Engineer: The target is a DUF7734 domain-containing protein from an unclassified Synechococcus, possibly just one domain of it. Its site combines hydrophobic strand residues with nearby loops and charged helix residues.

The target sequence is: MVSELLDRLEEISRSRPDRVLRLTGDLPGDSGMEPFELLIFRGFSSSVSHPTGFDPDQPALPESARLEAAELLQGPLNPAAEQRLAGPMEPQLLLDPARWG

The starting nanobody is: QVQLVESGGGLVQAGGSLRLSCAASGSISGIDVRGWYRQAPGKERELVAAIYVREPRTYYADSVKGRFTISRDNAKNTVYLQMNSLKPEDTAVYYCAAVDLLIAVQYWGQGTQVTVSS

A model of the two together, with the target as the first chain:
């Protein structure tokens, strides 16, 4: 389930402040499927591509979201010179903390 | 640059309450999350509570749920941690933090001591 995956990834991220996780994929929008990008840093997540709704009992992404790829980046982030440490890969592979390096 | 200044720490008996404050100044328009970490002697610094500045989303560590409440006053650029039903295990230095998620940078305050006596 998307919510369980995100909760687990945020938990790992909380213990890895030296890593930034970027999740990409698609979710339903007003005009069909739209690309999304979510950043997770220190266990905090924020959408780069879409406003996030907030409800403490609901996940950061809807269950209709399709997670396609995950990347680990080195922060601070600079769009002109990103430093990718791992990925792109299937997001579920990063449930293994050893794959965070 | 972001500057964070904590206040409100002190000595309190078990079962008591304290309210911590953290005022922010400087280049704060990019900050997405404000929060509190704590570090007890011999332990690693741990996230206690956090609040997103542009949405009503919060986080609480399991050890403080139901006892601690984070809130914000955007007009004063200040966040608060209301700590109720304090226990000796809550004794720690409490650090205010601010996070810019877009560039993946976190800023720290100087810390304020909270001591809970039994």
């Amino acid at each position: 389930m998307v919510s369980e995956l995100l909760d687990r990834l945020e938990e790992i991220s909380r213990s890895r402040p030296d890593r930034v996780l970027r999740l990409t994929g698609d979710l339903p929008g007003d005009s069909g499927m739209e690309p999304f990008e979510l950043l997770i840093f220190r266990g905090f997540s924020s959408s780069v591509s879409h406003p996030t709704g907030f409800d403490p009992d609901q996940p950061a992404l809807p269950e209709s979201a399709r997670l396609e790829a995950a990347e680990l980046l080195q922060g601070p982030l600079n769009p002109a010179a990103e430093q990718r440490l791992a990925g792109p890969m299937e997001p579920q592979l990063l449930l293994d903390p050893a794959r965070w390096g | 640059q972001v500057q964070l200044v904590e206040s409100g720490g002190g000595l309190v008996q078990a079962g008591g309450s304290l309210r911590l404050s953290c005022a922010a100044s400087g280049s704060i328009s990019g900050i997405d999350v404000r929060g509190w970490y704590r570090q007890a002697p011999g332990k690693e610094r741990e996230l206690v509570a956090a609040i997103y500045v542009r949405e009503p989303r919060t986080y609480y560590a399991d050890s403080v749920k139901g006892r601690f409440t984070i809130s914000r006053d955007n007009a004063k650029n200040t966040v608060y941690l209301q700590m109720n039903s304090l226990k000796p295990e809550d004794t720690a230095v409490y650090y205010c933090a601010a996070v810019d998620l877009l560039i993946a940078v976190q800023y720290w305050g100087q810390g304020t001591q909270v001591t809970v006596s039994s």

Analyst: Every structure and effect on binding here is a model's prediction, presumably a reasonable guess but never a measurement. Numbering runs sequentially along each chain, and all mutations are in the binder.

Engineer: Val33 in CDR1 rests against target Phe44. What does Val33 to Ile do?

Analyst: It ranks far lower. Isoleucine still meets target Phe44, but binder Arg57 loses its hydrogen bond to the target's Ser45 backbone. The extra carbon may shift the fit.

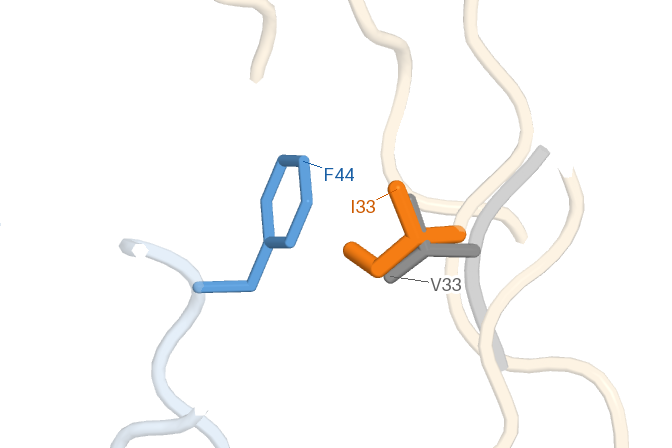
Val33 to Ile beside target Phe44, with the old side chain gray, the new one orange and target residues blue. Each close-up shows one of several predicted models, with close polar atoms joined by dashes; only those that persist from model to model count as bonds in the text.

Engineer: How about Val33 to Pro with Tyr59 to Ser? That CDR2 tyrosine lies against target Arg14.

Analyst: This is a much poorer predicted binder, with no reliable placement on the target. Proline may distort the backbone, or serine may leave too little contact surface.

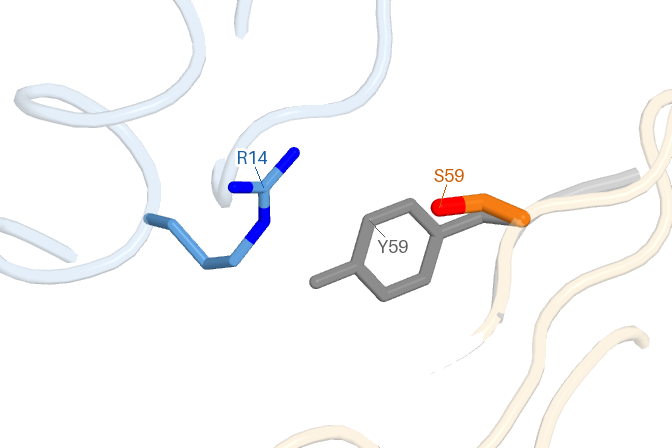
Tyr59 to Ser near target Arg14, overlaid on the parent's pose.

Engineer: Arg57 hydrogen-bonds to target Ser45, while Ala104 in CDR3 nestles among target Val20, Phe41 and Leu77. What of Arg57 to Ile plus Ala104 to Ile?

Analyst: Together they are predicted to be highly damaging, and the binding geometry is uncertain. Lost hydrogen bonds and crowding are both plausible causes.

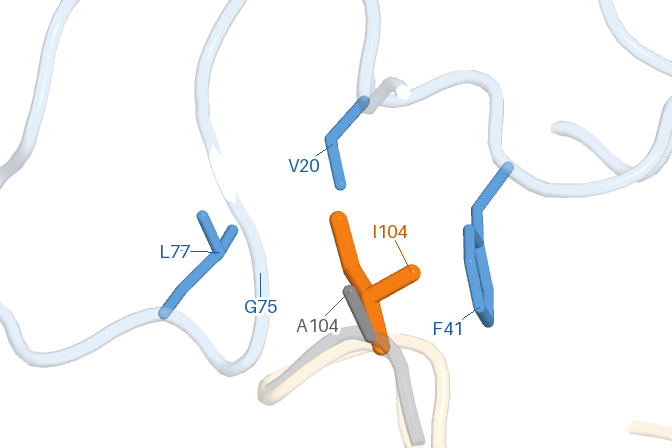
Ala104 to Ile among target Val20, Phe41 and Leu77, overlaid on the parent's pose.

Engineer: And Ala104 to Phe with Leu102 to Ile, where the leucine only grazes target Leu39 and Leu77?

Analyst: The design ranks far below the parent sequence and has no dependable pose. A ring may not fit where alanine's methyl sits, though neither mutation is isolated.

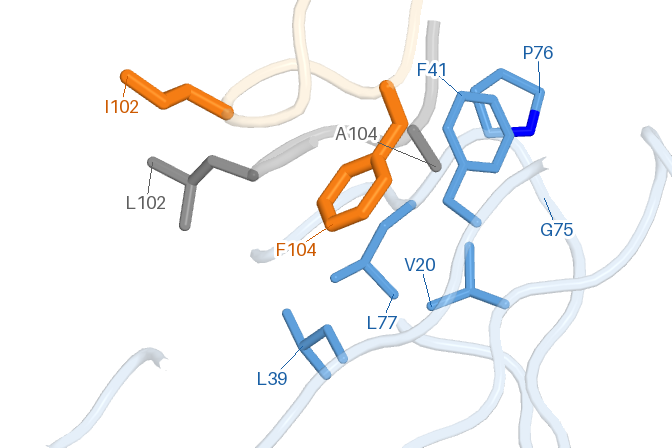
Ala104 to Phe and Leu102 to Ile near target Val20, Leu39, Phe41 and Leu77.

Engineer: In CDR2, Glu55 hydrogen-bonds to target Thr52, and binder Pro56 touches target Phe54. What about Glu55 to Val with Pro56 to Met?

Analyst: The pair is predicted to be beneficial, and both enter the parent sequence. Val55 just brushes target Gly53, while Met56 lies against the target's own Pro56. Binder Arg57 gives up its hydrogen bonds to target Ser45. A flexible, nonpolar methionine may suit this target loop, but either mutation could be responsible.

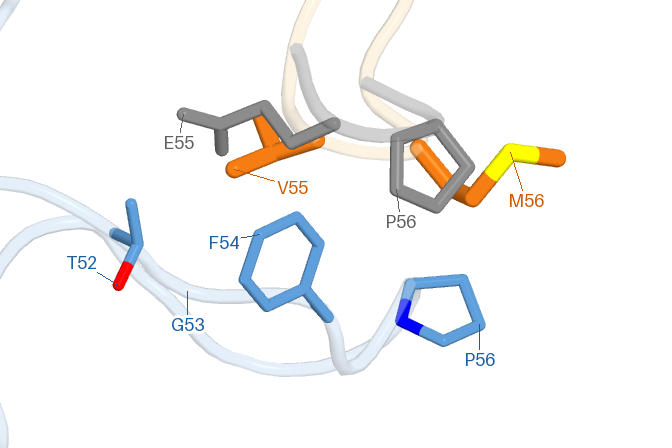
Glu55 to Val and Pro56 to Met beside target Thr52, Gly53, Phe54 and Pro56.

Engineer: Arg54 has no steady target contact. How does Arg54 to Lys fare alongside Ala104 to Ile?

Analyst: It is predicted to bind much more weakly, with no settled orientation. Enlarging Ala104 recurs in poor designs, which suggests limited room there.

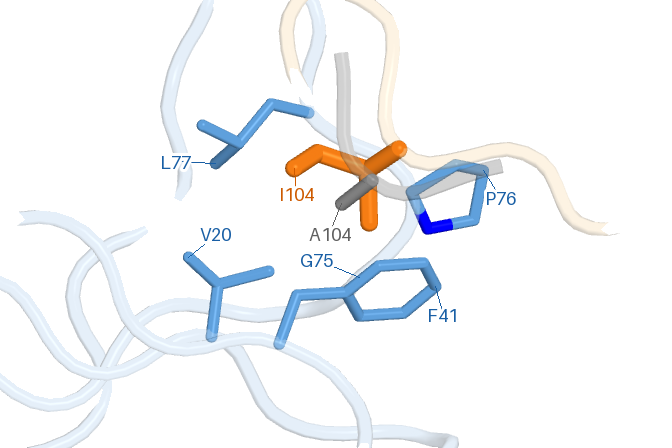
Ala104 to Ile with target Val20, Phe41, Pro76 and Leu77.

Engineer: Leu101 in CDR3 covers target Phe41, Phe44, Ser45 and Ser46. What follows from Leu101 to Pro?

Analyst: That mutation is predicted to be strongly deleterious, leaving no trustworthy contacts to read. Proline probably sacrifices reach across the strands and constrains the loop.

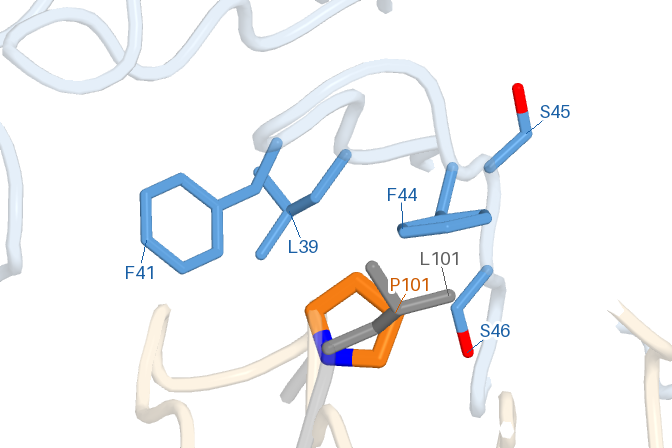
Leu101 to Pro beside target Leu39, Phe41, Phe44, Ser45 and Ser46.

Engineer: At those same CDR3 sites, what about Leu101 to Phe with Ala104 to Leu?

Analyst: The design ranks far lower. Both positions keep their partners and add target Leu39, and binder Asp32 gains a hydrogen bond to target Ser46. However, binder Ile103 loses its backbone hydrogen bond with target Leu77, and binder Val105 leaves target Pro76. The added bulk seems to pry CDR3 off that loop.

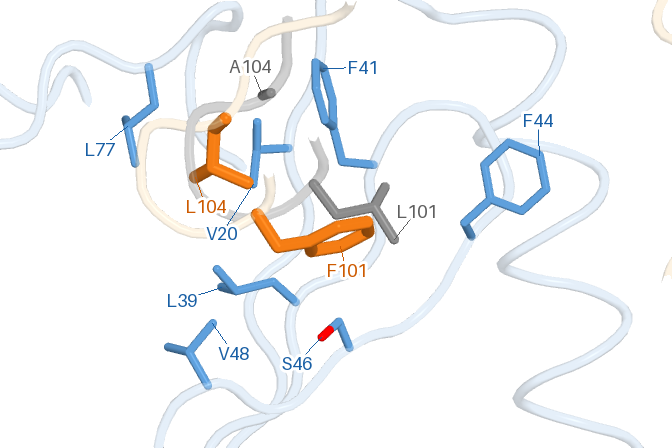
Leu101 to Phe and Ala104 to Leu among target Val20, Leu39, Phe41, Phe44 and Leu77.

Engineer: Tyr52 touches target Phe44 and hydrogen-bonds to the target's Ser45 backbone. Arg57 now forms a salt bridge with target Glu10. What of Tyr52 to Val with Arg57 to Lys?

Analyst: A far poorer predicted binder results, its position unresolved. Lysine keeps the charge, but valine lacks tyrosine's ring and hydroxyl, making it the likelier, unproven, cause.

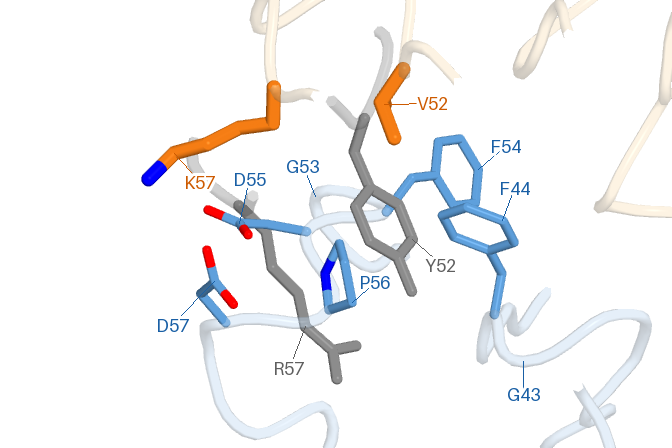
Tyr52 to Val and Arg57 to Lys with target Phe44, Phe54 and Pro56.

Engineer: How does Val33 to Ile, next to target Phe44, behave in the current parent sequence?

Analyst: Again it ranks much lower. The contact with that ring persists, so the contacts alone don't explain the drop.

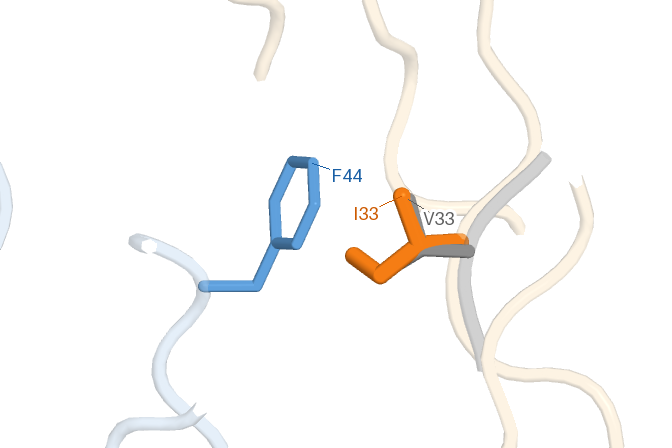
Val33 to Ile next to target Phe44.

Engineer: Gln106 lies along target Arg42 and hydrogen-bonds to it. And Gln106 to Phe?

Analyst: It is predicted to be severely damaging, and no clear pose emerges. A rigid, nonpolar ring may suit this charged neighbor less than an amide does.

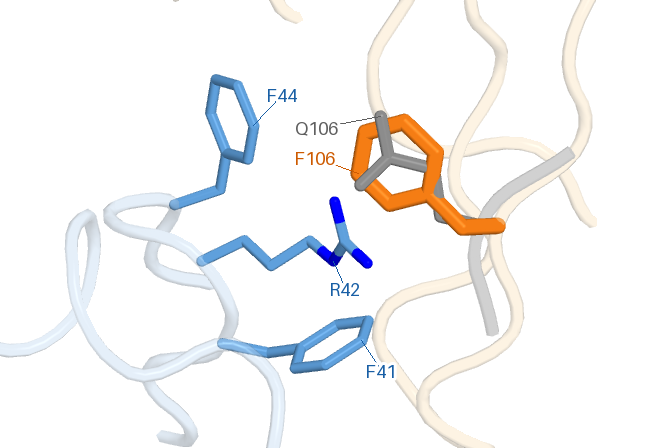
Gln106 to Phe near target Phe41, Arg42 and Phe44.

Engineer: Ile103 pairs backbone to backbone with target Leu77. What about Ile103 to Met, with Arg54 to Ile at the position lacking steady contact?

Analyst: The design is predicted to bind far more weakly and cannot be placed reliably. Methionine could make the same backbone bond, so the cause is unclear.

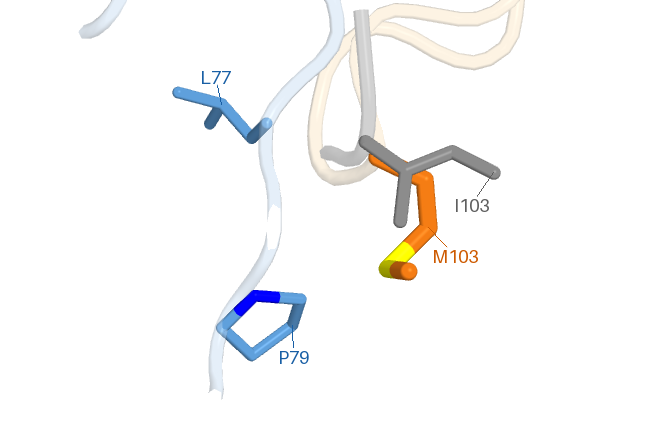
Ile103 to Met beside target Leu77 and Pro79.

Engineer: Val99 touches target Phe41 and shares target Phe44 with binder Tyr52. What do Tyr52 to His and Val99 to Tyr do?

Analyst: They rank far lower together, without a credible pose. Tyrosine may overfill the space by the phenylalanines, or histidine may miss the old hydrogen bond.

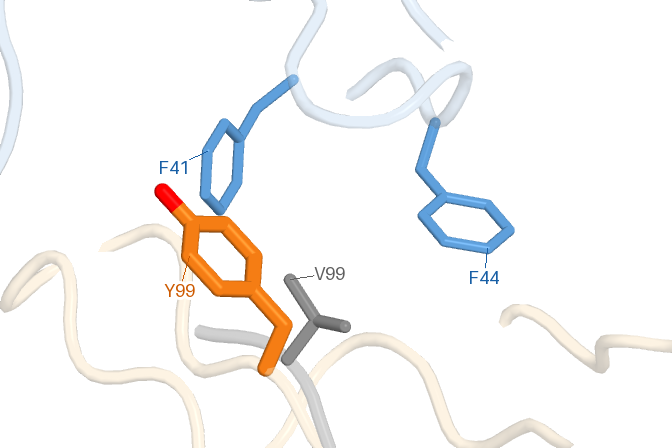
Val99 to Tyr by target Phe41 and Phe44, overlaid on the parent's pose.

Engineer: Consider Ala104 to Phe, in the hydrophobic patch, with Gln106 to Asp, beside target Arg42.

Analyst: The combination is predicted to be very deleterious, and its geometry is doubtful. Aspartate could attract arginine, but its shorter reach or the phenylalanine's bulk may outweigh that.

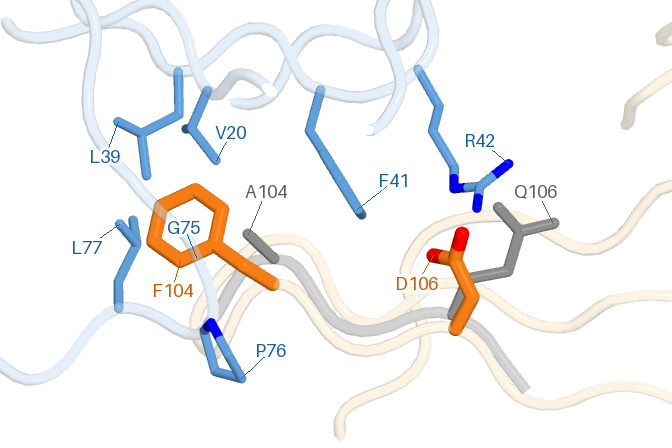
Ala104 to Phe and Gln106 to Asp near target Phe41, Arg42 and Leu77, overlaid on the parent's pose.

Engineer: What about Leu101 to Ile, where leucine spans the target's Phe41 and Phe44 through Ser46?

Analyst: That is a better predicted binder and becomes the parent sequence. Isoleucine trades target Phe41 for Leu39 and keeps the rest, while binder Ala104 loses touch with target Val20. Branching nearer the backbone may fit the strands better without adding volume.

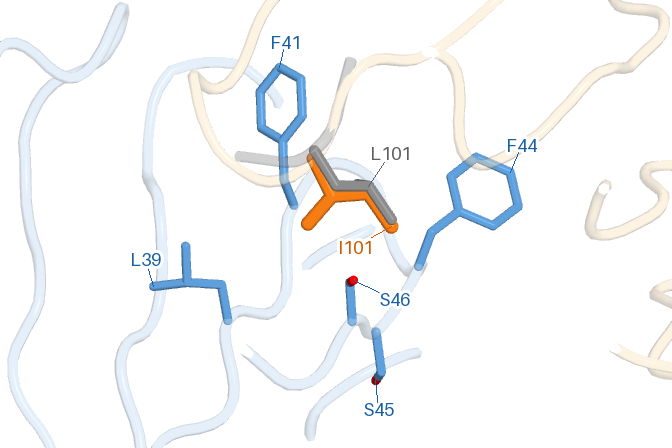
Leu101 to Ile with target Leu39, Phe41, Phe44, Ser45 and Ser46.

Engineer: Val99 meets target Phe41 and Phe44, and Leu102 now rests on target Val48. How do Val99 to Leu and Leu102 to Arg fare?

Analyst: This design is predicted to bind more tightly, so both carry forward. Leu99 keeps both rings and adds target Arg42, while Arg102 only skims target Leu39, Ser46 and Leu77. Binder Asp32 gains a hydrogen bond to target Ser46, and binder Gln106 loses its bond to target Arg42. Fuller packing by leucine may help, though the contributions can't be separated.

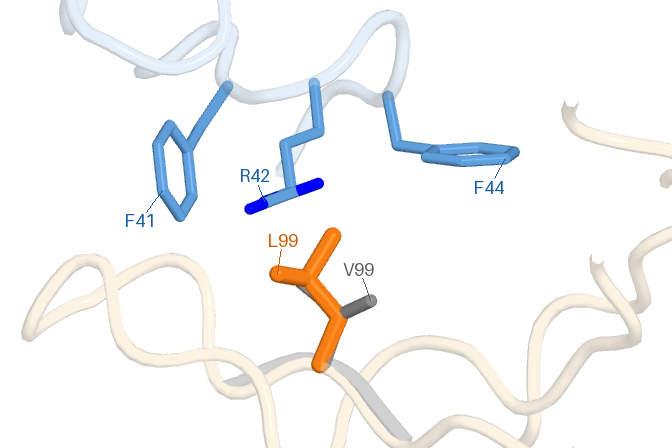
Val99 to Leu beside target Phe41, Arg42 and Phe44.

Engineer: Val55 now lightly touches target Pro56. What does Val55 to Thr change?

Analyst: It is predicted to be about neutral, and the parent sequence keeps valine. Threonine brushes target Thr52 through Pro56, and binder Met56 moves from target Pro56 to Phe54. Such glancing contact probably leaves room for either side chain.

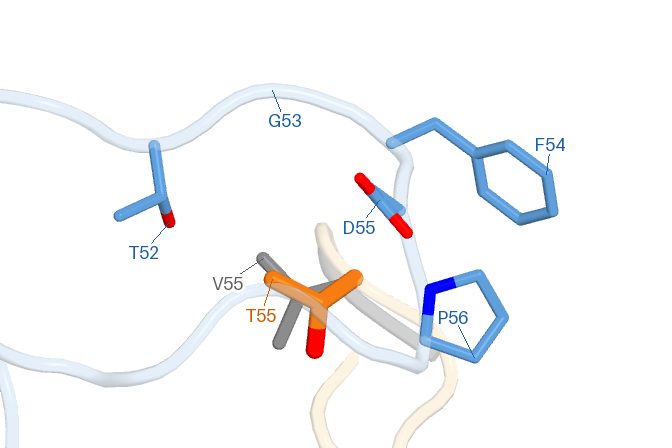
Val55 to Thr alongside target Thr52 through Pro56.

Engineer: Which design is best overall?

Analyst: It combines Glu55 to Val, Pro56 to Met, Val99 to Leu, Leu101 to Ile and Leu102 to Arg, and ranks far higher than the start, with a confidently predicted interface.

Its sequence is: QVQLVESGGGLVQAGGSLRLSCAASGSISGIDVRGWYRQAPGKERELVAAIYVRVMRTYYADSVKGRFTISRDNAKNTVYLQMNSLKPEDTAVYYCAALDIRIAVQYWGQGTQVTVSS

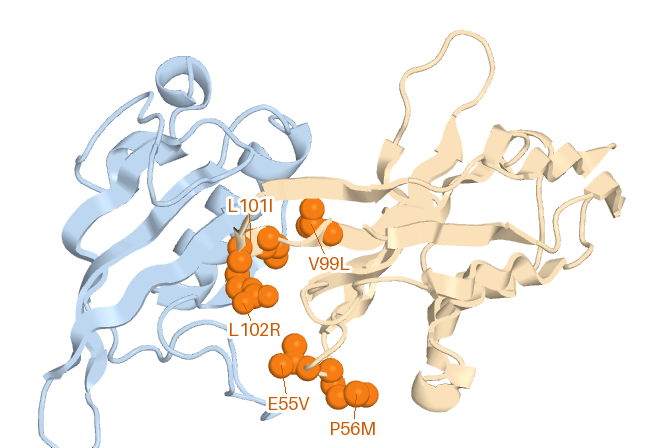
The whole final complex, with the target pale blue, the binder pale orange and mutated side chains as orange spheres.

Engineer: What does this target want from a binder?

Analyst: The predictions favor closely fitted hydrophobic side chains around target Phe44, supplied by binder Val33, Leu47, Ala50, Tyr52, Leu99 and Ile101. They also favor a small Ala104 against target Phe41 and Leu77, with binder Ile103 bonded to that leucine's backbone and binder Val105 on target Pro76.

Around this core, binder Tyr52 and Asp32 hydrogen-bond to target Ser45 and Ser46 respectively, and binder Arg57 pairs with target Glu10. Binder Tyr59 and Gln106 lie against target Arg14 and Arg42, and binder Met56 offers a nonpolar surface to target Pro56.

In the binder, the predictions argue against isoleucine at 33, proline at 101 and phenylalanine at 106. Enlarging Ala104, replacing Tyr52 or putting rings at 99 or 101 also looks unfavorable, though only paired mutations support that. Modest aliphatic reshaping at 99 and 101 is favored over large additions of bulk.